# Shaping a nanobody against a host range and adsorption protein

The target is a host range and adsorption protein, possibly just one domain of it. Its binding site combines the end of a helix, the loop that follows, and neighboring strands and loops, with both hydrophobic and acidic side chains on offer.

Target sequence: MDARFFLKEPGEPTEGIDRLMKAHWITNPAFHRYHTYEGWLSTVRELIESNYRAEGFLVGTSGQAFAATIWMPVLDLHYGEVAYPIAHVVDPFWQGNVEVLRSVSKLRRECVYHLGVDRYLDVKHISDREQRQRLRSING

The binder is a 116-residue nanobody, starting as: QVQLVESGGGLVQPRGSLRLSCAASGFIDDYGAISWYRQAPGKEREMVSTINLKRDRTNYSDSVKGRFTISRDNAKNTVYLHMNSLKPEDTAVYYCNAGGNYDDPWGQGTQVTVSS

Co-folded model of the target and the binder:
């Protein structure tokens, strides 16, 4: 397991995510209601690549990511400047692995920290029609 | 590959001060961020402070917040870590690293020793 971290400008490509995104697509059938796979992947890449952002990855021996945590700074009316998750995905095979989850959390902290903000939005999809956002701070 | 050279470490008494320097071989404006890390013997390397050069923002770990200040001098192509109110727990080798180049090799670092 190897950790990779990048700060990226708008227009810079994200690499090594195709296998992870395919696994994410397969395990989340809600995406299929509004997209084809190719259209969805194009949307994912546009959301990532059009923004100034921090990218954190856990990569296997293939060089493909099996976890990704990607964050951008946003302005929020209630919270000011915070980090917003473009993607926070762990391959289903690894979702029960404590060391993988700890490593992803460390990468998230790196992302938020290097964006120069001290808080982030924890976003969860509750149902087809409901998201929950919670403000969190990075801990030392 | 970017070369970052740390300097300014030394032996200091508790509650003393030091200024560390991170000199870059290229223009620091070409990097996304420059960050200080430290590693004490037998411990993992930990984040200390970062300056995001594109957004002109700084961040600090909780253990140093209020005591350390990160700054830059574009004319000298250098990032500084101003360390005040030093504690024995701050004893470590300090490294600087360019954010967005996580795979870049670490330099030799600069030793800071706070003696009791």
């Amino acid at each position: 397991m190897d950790a990779r971290f990048f700060l990226k400008e708008p227009g810079e490509p994200t690499e090594g995510i195709d296998r992870l995104m395919k696994a994410h697509w397969i395990t989340n059938p809600a995406f299929h209601r509004y997209h084809t796979y190719e259209g969805w992947l194009s949307t994912v890449r546009e959301l990532i690549e059009s923004n100034y952002r921090a990218e954190g990855f856990l990569v296997g021996t293939s060089g493909q990511a099996f976890a990704a945590t990607i964050w951008m700074p946003v302005l929020d009316l209630h919270y000011g400047e915070v980090a917003y998750p473009i993607a926070h995905v762990v391959d289903p095979f690894w979702q029960g692995n404590v060391e993988v989850l700890r490593s992803v959390s460390k990468l998230r902290r790196e992302c938020v920290y290097h964006l120069g903000v001290d808080r982030y939005l924890d976003v969860k999809h509750i149902s087809d029609r409901e998201q929950r956002q919670r403000l969190r701070s990075i801990n030392g | 590959q970017v070369q970052l050279v740390e300097s300014g470490g030394g032996l200091v008494q508790p509650r003393g001060s030091l200024r560390l320097s991170c000199a870059a071989s290229g223009f620091i404006d070409d990097y996304g961020a420059i960050s200080w890390y430290r590693q004490a013997p037998g411990k993992e390397r930990e984040m200390v402070s970062t300056i995001n050069l594109k957004r002109d923002r700084t961040n600090y770990s909780d253990s140093v917040k209020g005591r350390f200040t990160i700054s830059r001098d574009n004319a000298k192509n250098t990032v500084y870590l101003h360390m005040n109110s030093l504690k024995p727990e701050d004893t470590a080798v300090y490294y600087c690293n360019a954010g967005g180049n996580y795979d870049d090799p670490w330099g030799q670092g600069t030793q800071v020793t706070v003696s009791s």

Every structure and binding outcome here is a computed prediction, not a measurement. Numbering runs sequentially along each chain and follows no antibody scheme. Each design is compared with its parent sequence, the best one so far.

At the start, the nanobody's framework lies against the target helix, and its three variable loops, CDR1, CDR2 and CDR3, all reach the site.

## CDR1 and CDR2 around the end of the helix

With p.Asn59Val, is the binder predicted to become less sticky toward the target? No, it becomes stickier. In CDR2, Asn59 rests on target Tyr113 and hydrogen-bonds to the backbone of target Val117. Valine gives up that bond but lies against target Tyr113, Gly116 and Val117, suggesting that this patch suits a compact hydrophobic group. Elsewhere, binder Asn52 gains contact with target Leu115, and binder Glu44 loses its salt bridge to target Lys106. The mutation is kept.

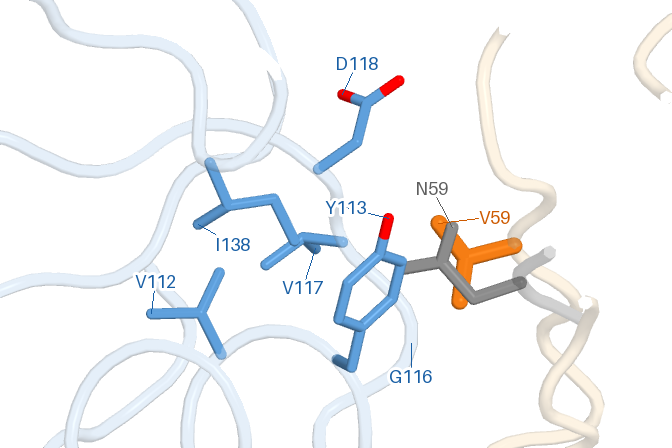
The p.Asn59Val site near target Tyr113, Gly116 and Val117, with the old side chain gray, the new one orange and target residues blue. Dashes in these pictures mark polar contacts in a single prediction; a bond that most other predictions lack is treated as absent in the text.

Is p.Ala33Ser + p.Lys54Arg + p.Arg57Gly a stronger binder? Yes, it is predicted to be much stronger. In CDR1, Ser33 hydrogen-bonds to and presses against target His114, which alanine only grazes. In CDR2, Arg54 keeps lysine's contact with target Tyr52 and adds a salt bridge to target Glu9, while Gly57 gives up a salt bridge to target Glu81.

The backbone of binder Tyr60 also gains a hydrogen bond to target Asn139, and binder Ser35 and Thr50 lose contacts with target His114. The new polar pairings plausibly outweigh the losses, though no single mutation can take the credit. All three join the parent sequence.

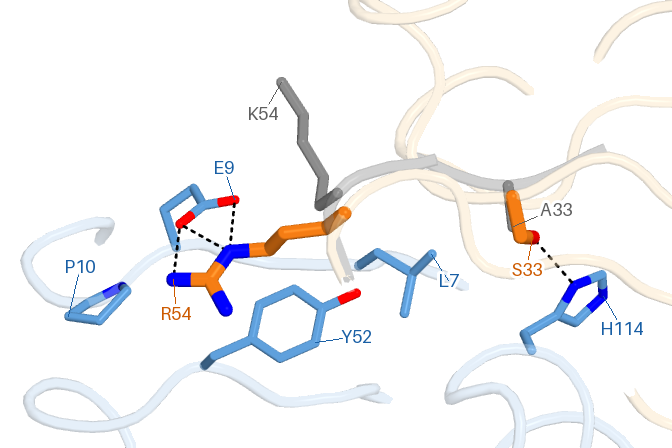
The p.Lys54Arg and p.Ala33Ser sites with target Glu9, Tyr52 and His114.

If p.Ser33Leu + p.Arg54Lys were made, would it lose grip on the target? Yes, its predicted grip loosens sharply. No reliable bound structure emerges, so only the parent's contacts offer clues. Leucine cannot reproduce serine's hydrogen bond to target His114, and lysine, though still positive, may pair less well with target Glu9. Neither is kept.

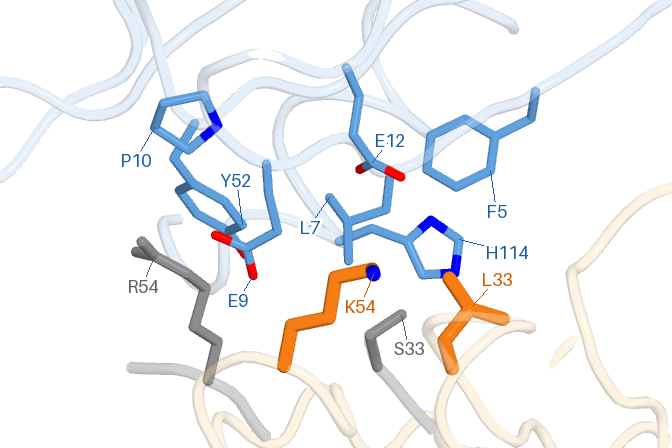
The p.Arg54Lys and p.Ser33Leu sites with target Leu7, Glu9, Tyr52 and His114.

## CDR1 and CDR3 along the N-terminal strand

What happens to binding when the binder carries p.Ile34Val + p.Gly99Ser? Predicted binding improves. Position 34 in CDR1 makes no lasting target contact with either side chain. In CDR3, Ser99 settles against target Phe5, which glycine only brushes, and neighboring Gly100 gains a backbone-to-backbone hydrogen bond with target Leu7. CDR3 seems better seated on the strand, although Val34 could contribute indirectly. Both mutations are carried forward.

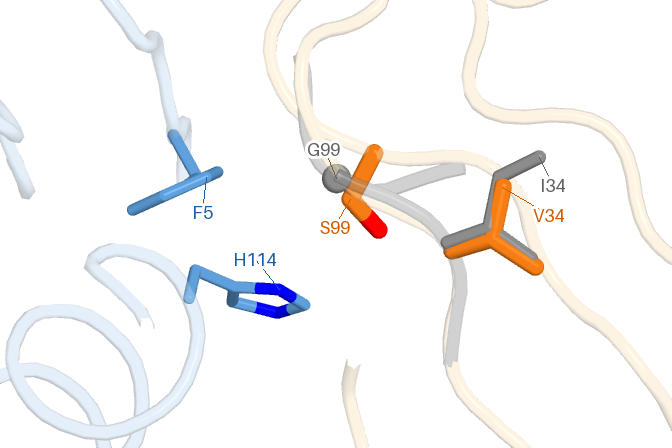
The p.Gly99Ser and p.Ile34Val sites with target Phe5 and His114.

For p.Ser33Gly + p.Arg54His + p.Asn101Ile, which way does predicted binding move? Steeply downward, and the binder's placement becomes uncertain. Glycine lacks the hydroxyl that serine offers target His114, and a mostly neutral histidine is probably a poor partner for target Glu9. Binder Asn101 only skims target Phe5 and Phe6, so its contacts explain little. The parent sequence stays.

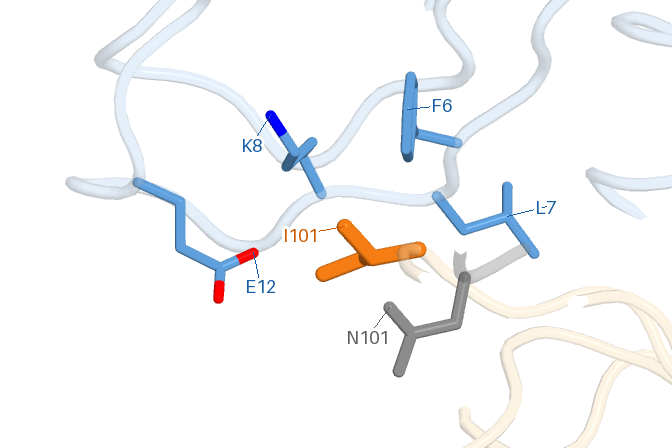
The p.Asn101Ile site, laid onto the earlier design's pose, with target Phe6, Leu7 and Lys8.

True or false: p.Tyr31Lys + p.Gly100Pro + p.Asn101Lys is predicted to bind less tightly than the parent sequence. True, less tightly. In CDR1, Tyr31 hardly reaches target Leu7, whereas Lys31 contacts target Glu9, forms a salt bridge with target Glu12 and hydrogen-bonds through its backbone to target Tyr52. Binder Lys101 finds no steady partner.

Binder Pro100 lies against target Phe6 and Leu7, but glycine's backbone bond to Leu7 is gone. Proline has no amide hydrogen and stiffens a loop, which may cost more than the added contacts repay. The design is dropped.

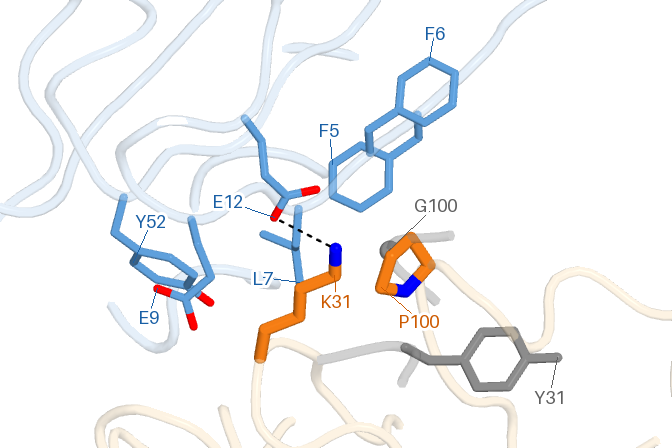
The p.Gly100Pro and p.Tyr31Lys sites with target Phe6, Leu7, Glu9, Glu12 and Tyr52.

With p.Tyr31His, does the binder become less sticky? No, it is predicted to be about equally sticky. Unlike tyrosine, His31 rests on target Leu7 and Glu9 and hydrogen-bonds to the Leu7 backbone, while its own backbone bonds to target Tyr52. However, binder Ser99 no longer sits against target Phe5, so gains and losses may cancel. Tyr31 stays.

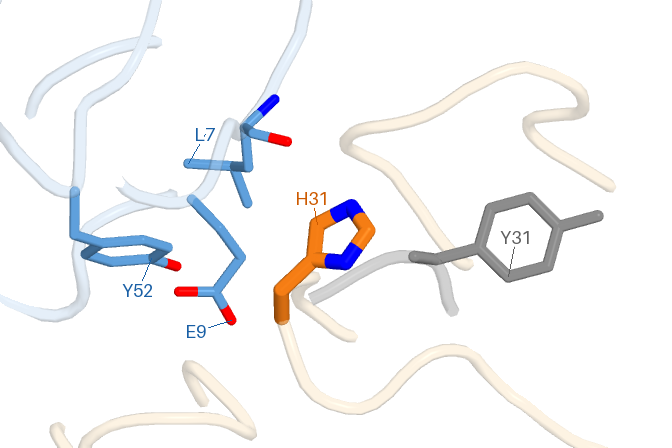
The p.Tyr31His site, with the old binder laid onto the new pose, beside target Leu7, Glu9 and Tyr52.

## CDR2 and CDR3 across the site

Is p.Thr58Val + p.Val59Leu + p.Tyr102Leu a stronger binder? No, it is predicted to be far weaker, with no dependable bound arrangement. In the parent, Thr58 and Tyr102 only graze target Gly116 and Phe6, respectively. Binder Val59 is more closely engaged, so the longer leucine may fit its patch poorly, but the three effects cannot be separated. None is kept.

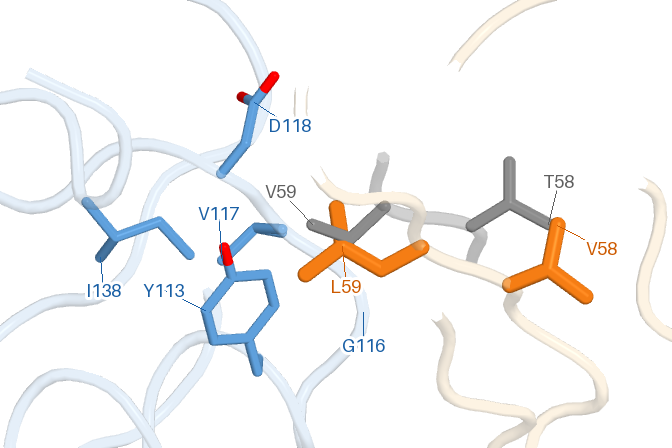
The p.Val59Leu and p.Thr58Val sites with target Tyr113, Gly116 and Val117.

What happens when the binder carries p.Asn52Met + p.Ser99Leu + p.Gly100Glu? Predicted binding deteriorates greatly, leaving the new contacts unresolved. In the parent's CDR2, Asn52 hydrogen-bonds to target Tyr52 and the backbone of target His114, a role methionine cannot readily fill. The larger CDR3 side chains may also crowd target Phe5 and Leu7. The parent sequence stands.

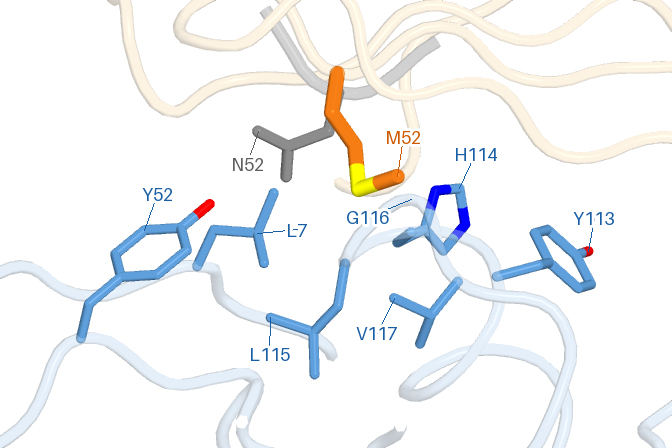
The p.Asn52Met site, laid onto the earlier design's pose, with target Tyr52, His114 and Leu115.

For p.Gly57Arg + p.Val59Asn + p.Ser99Gly, in which direction does binding change? Downward, by a large predicted margin. All three positions return to their starting residues, and no trustworthy complex results. The reversals plausibly weaken valine's former hold on the target's Tyr113 patch and remove serine's contact with target Phe5, though those contacts alone hardly explain so large a fall. They are discarded.

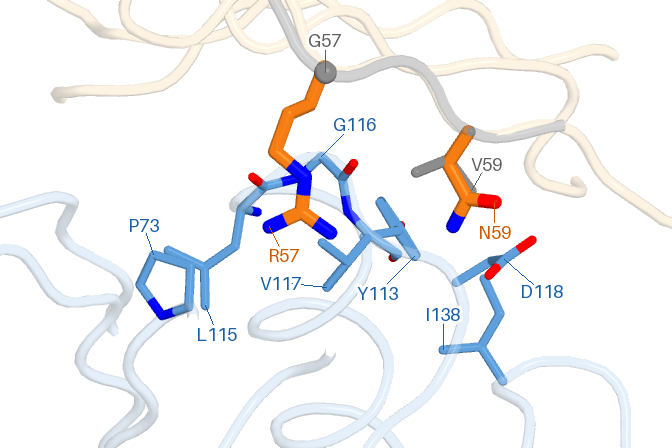
The p.Val59Asn and p.Gly57Arg sites, laid onto the earlier design's pose, with target Tyr113, Gly116 and Val117.

Would p.Asn52Phe + p.Gly57Leu + p.Thr58Ser lose grip on the target? Yes, its grip is expected to loosen greatly. Its position on the target is unclear, but phenylalanine cannot supply the side-chain hydrogen bonds of binder Asn52. Binder positions 57 and 58 lightly touch target Gly116 in the parent, and leucine might add unwelcome bulk there. The design is set aside.

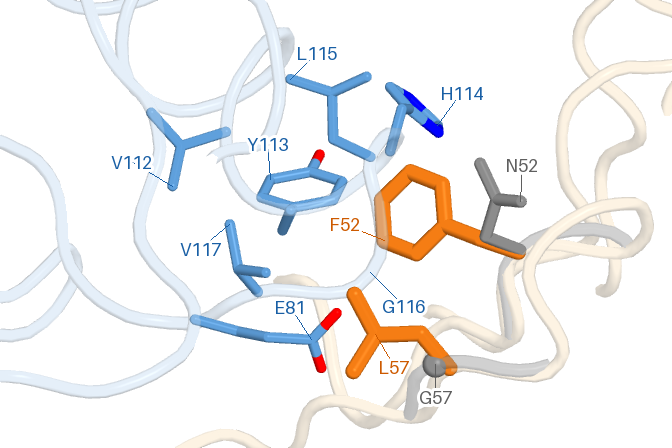
The p.Asn52Phe and p.Gly57Leu sites, laid onto the earlier design's pose, with target His114, Leu115 and Gly116.

True or false: p.Asn52Gln + p.Arg54Tyr + p.Asn101Phe binds less tightly than the parent sequence. True, it is predicted to bind far less tightly, without a well-defined complex. Glutamine keeps the amide, but its extra length may misalign the bonds to target Tyr52 and His114. Tyrosine removes the charge that pairs with target Glu9, and phenylalanine enlarges a marginal CDR3 position. Nothing is carried forward.

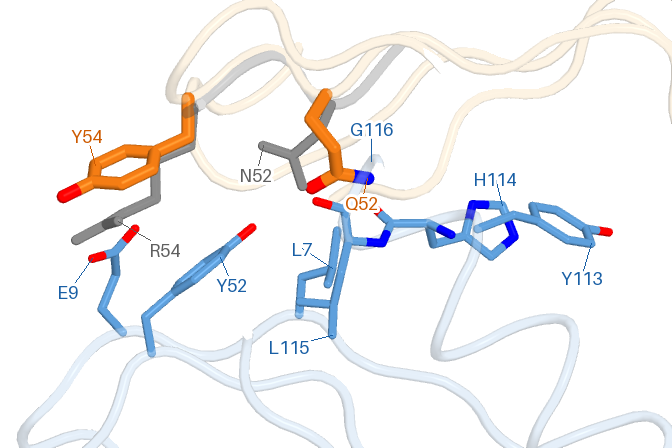
The p.Asn52Gln and p.Arg54Tyr sites, laid onto the earlier design's pose, with target Glu9, Tyr52 and His114.

With p.Thr50Phe + p.Arg54Pro, does the binder become less sticky? Yes, much less sticky in the prediction, and it cannot be placed reliably. Binder Thr50 already sits against target Tyr113, so a phenyl ring may not fit. Proline forfeits the salt bridge to target Glu9 and could distort CDR2. Both are dropped.

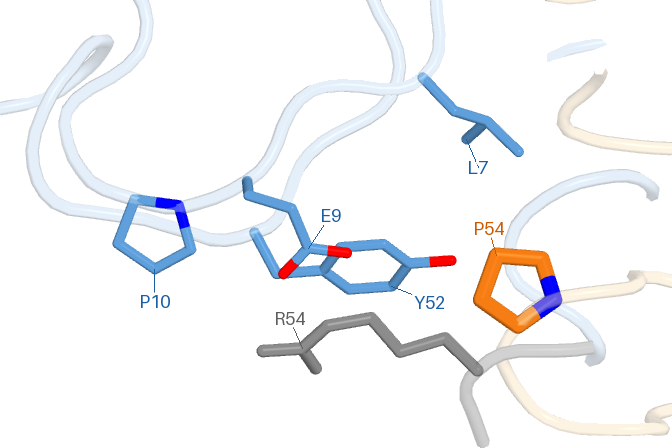
The p.Arg54Pro site with target Glu9, Pro10 and Tyr52.

Is p.Val59Asn + p.Gly100Ser + p.Asn101Ser a stronger binder? No, computed binding is much weaker, and the geometry is uncertain. Asparagine returns a polar group to the patch by target Tyr113, where valine alone has already fared better. Serine at 100 might also disturb the backbone bond to target Leu7, while position 101 has little contact to lose. The parent sequence is unchanged.

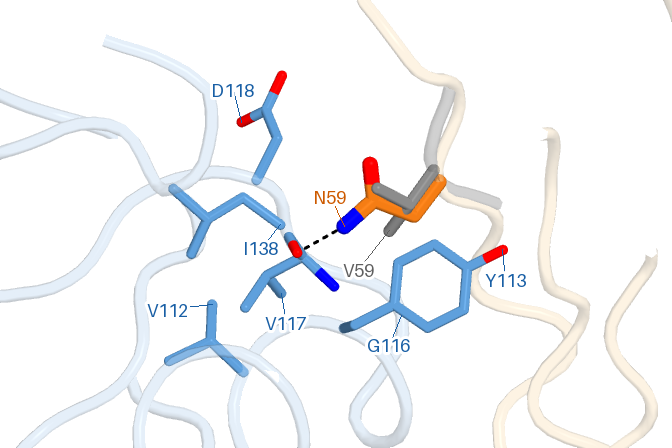
The p.Val59Asn site with target Tyr113, Gly116 and Val117.

What happens to binding with p.Asn52Leu + p.Val59Phe + p.Asp104Tyr? It is predicted to deteriorate severely, with no convincing bound structure. Leucine removes the hydrogen-bonding amide at binder position 52, and phenylalanine may overfill the space beside target Tyr113 and Val117. In the parent's CDR3, Asp104 only brushes target Phe5, so the tyrosine's effect is hard to judge. None is retained.

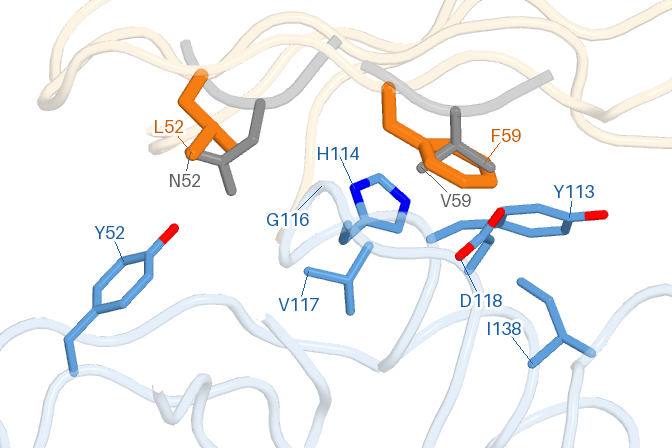
The p.Val59Phe and p.Asn52Leu sites with target Tyr52, Tyr113, His114 and Val117.

For p.Asn52Leu alone, which way does predicted binding move? Sharply downward. The new contacts cannot be trusted, but here the loss belongs to one mutation. Leucine is close to asparagine in shape, yet its side chain cannot hydrogen-bond to target Tyr52 or the target His114 backbone. The position appears to need a short polar group, which also fits the designs containing methionine, phenylalanine or glutamine there. Asn52 stays.

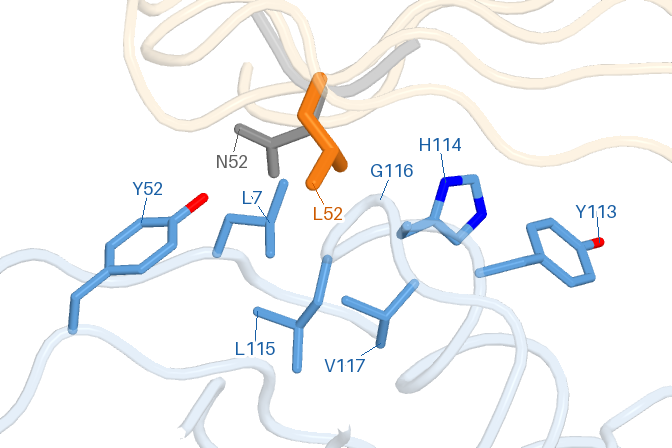
The p.Asn52Leu site, laid onto the earlier design's pose, with target Tyr52, His114 and Leu115.

True or false: p.Gly57Asp + p.Gly100Asp + p.Tyr102Lys binds less tightly than the parent sequence. True, predicted binding is far weaker, and no clear binding mode emerges. Both aspartates replace flexible glycines, one near target Gly116 and one bonded to target Leu7, and their charges may be repelled by this acidic site. Lysine replaces a ring that scarcely meets target Phe6. The parent sequence is kept.

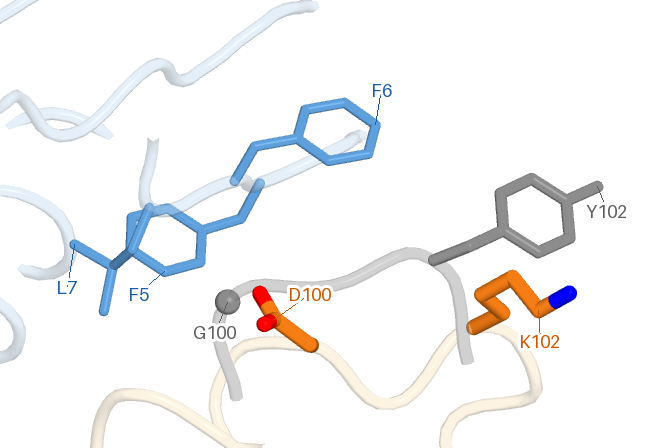
The p.Gly100Asp and p.Tyr102Lys sites, laid onto the earlier design's pose, with target Phe5, Phe6 and Leu7.

## The whole interface

The best design carries p.Ala33Ser + p.Ile34Val + p.Lys54Arg + p.Arg57Gly + p.Asn59Val + p.Gly99Ser. It is predicted to bind far better than the starting nanobody, and its interface is modeled with confidence.

Final sequence: QVQLVESGGGLVQPRGSLRLSCAASGFIDDYGSVSWYRQAPGKEREMVSTINLRRDGTVYSDSVKGRFTISRDNAKNTVYLHMNSLKPEDTAVYYCNASGNYDDPWGQGTQVTVSS

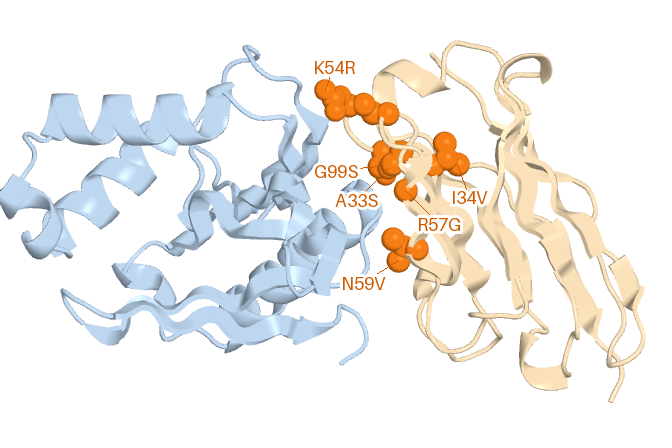
The final complex, with the target pale blue, the binder pale orange and side chains that differ from the start as orange spheres.

Around the end of the target helix, the predictions favor compact side chains with matching chemistry. Binder Asn52 bonds to target Tyr52 and His114, and hydrophobic Val59 covers target Tyr113, Gly116 and Val117. Single mutations support both choices.

Evidence from combined mutations favors a small hydroxyl at binder position 33 for target His114, arginine at 54 for target Glu9, and glycine at 57. Along the strand, it favors a small Ser99 against target Phe5 and a Gly100 whose backbone pairs with target Leu7.

Other binder residues complete the modeled interface. Tyr37, Met47 and Thr50 meet target Tyr113, Asp62 bonds to target Asn139, and Arg55 and Lys65 form salt bridges with target Glu81 and Asp118, respectively.

The predictions disfavor replacing binder Asn52 and, less conclusively, losing Arg54 or Gly100 or adding bulk at 33, 50, 57, 59 or 99. Extra contacts at binder position 31 bring no net predicted gain in these designs. Overall, they favor small, well-placed side chains at the center of the site and positive charges facing its acidic residues.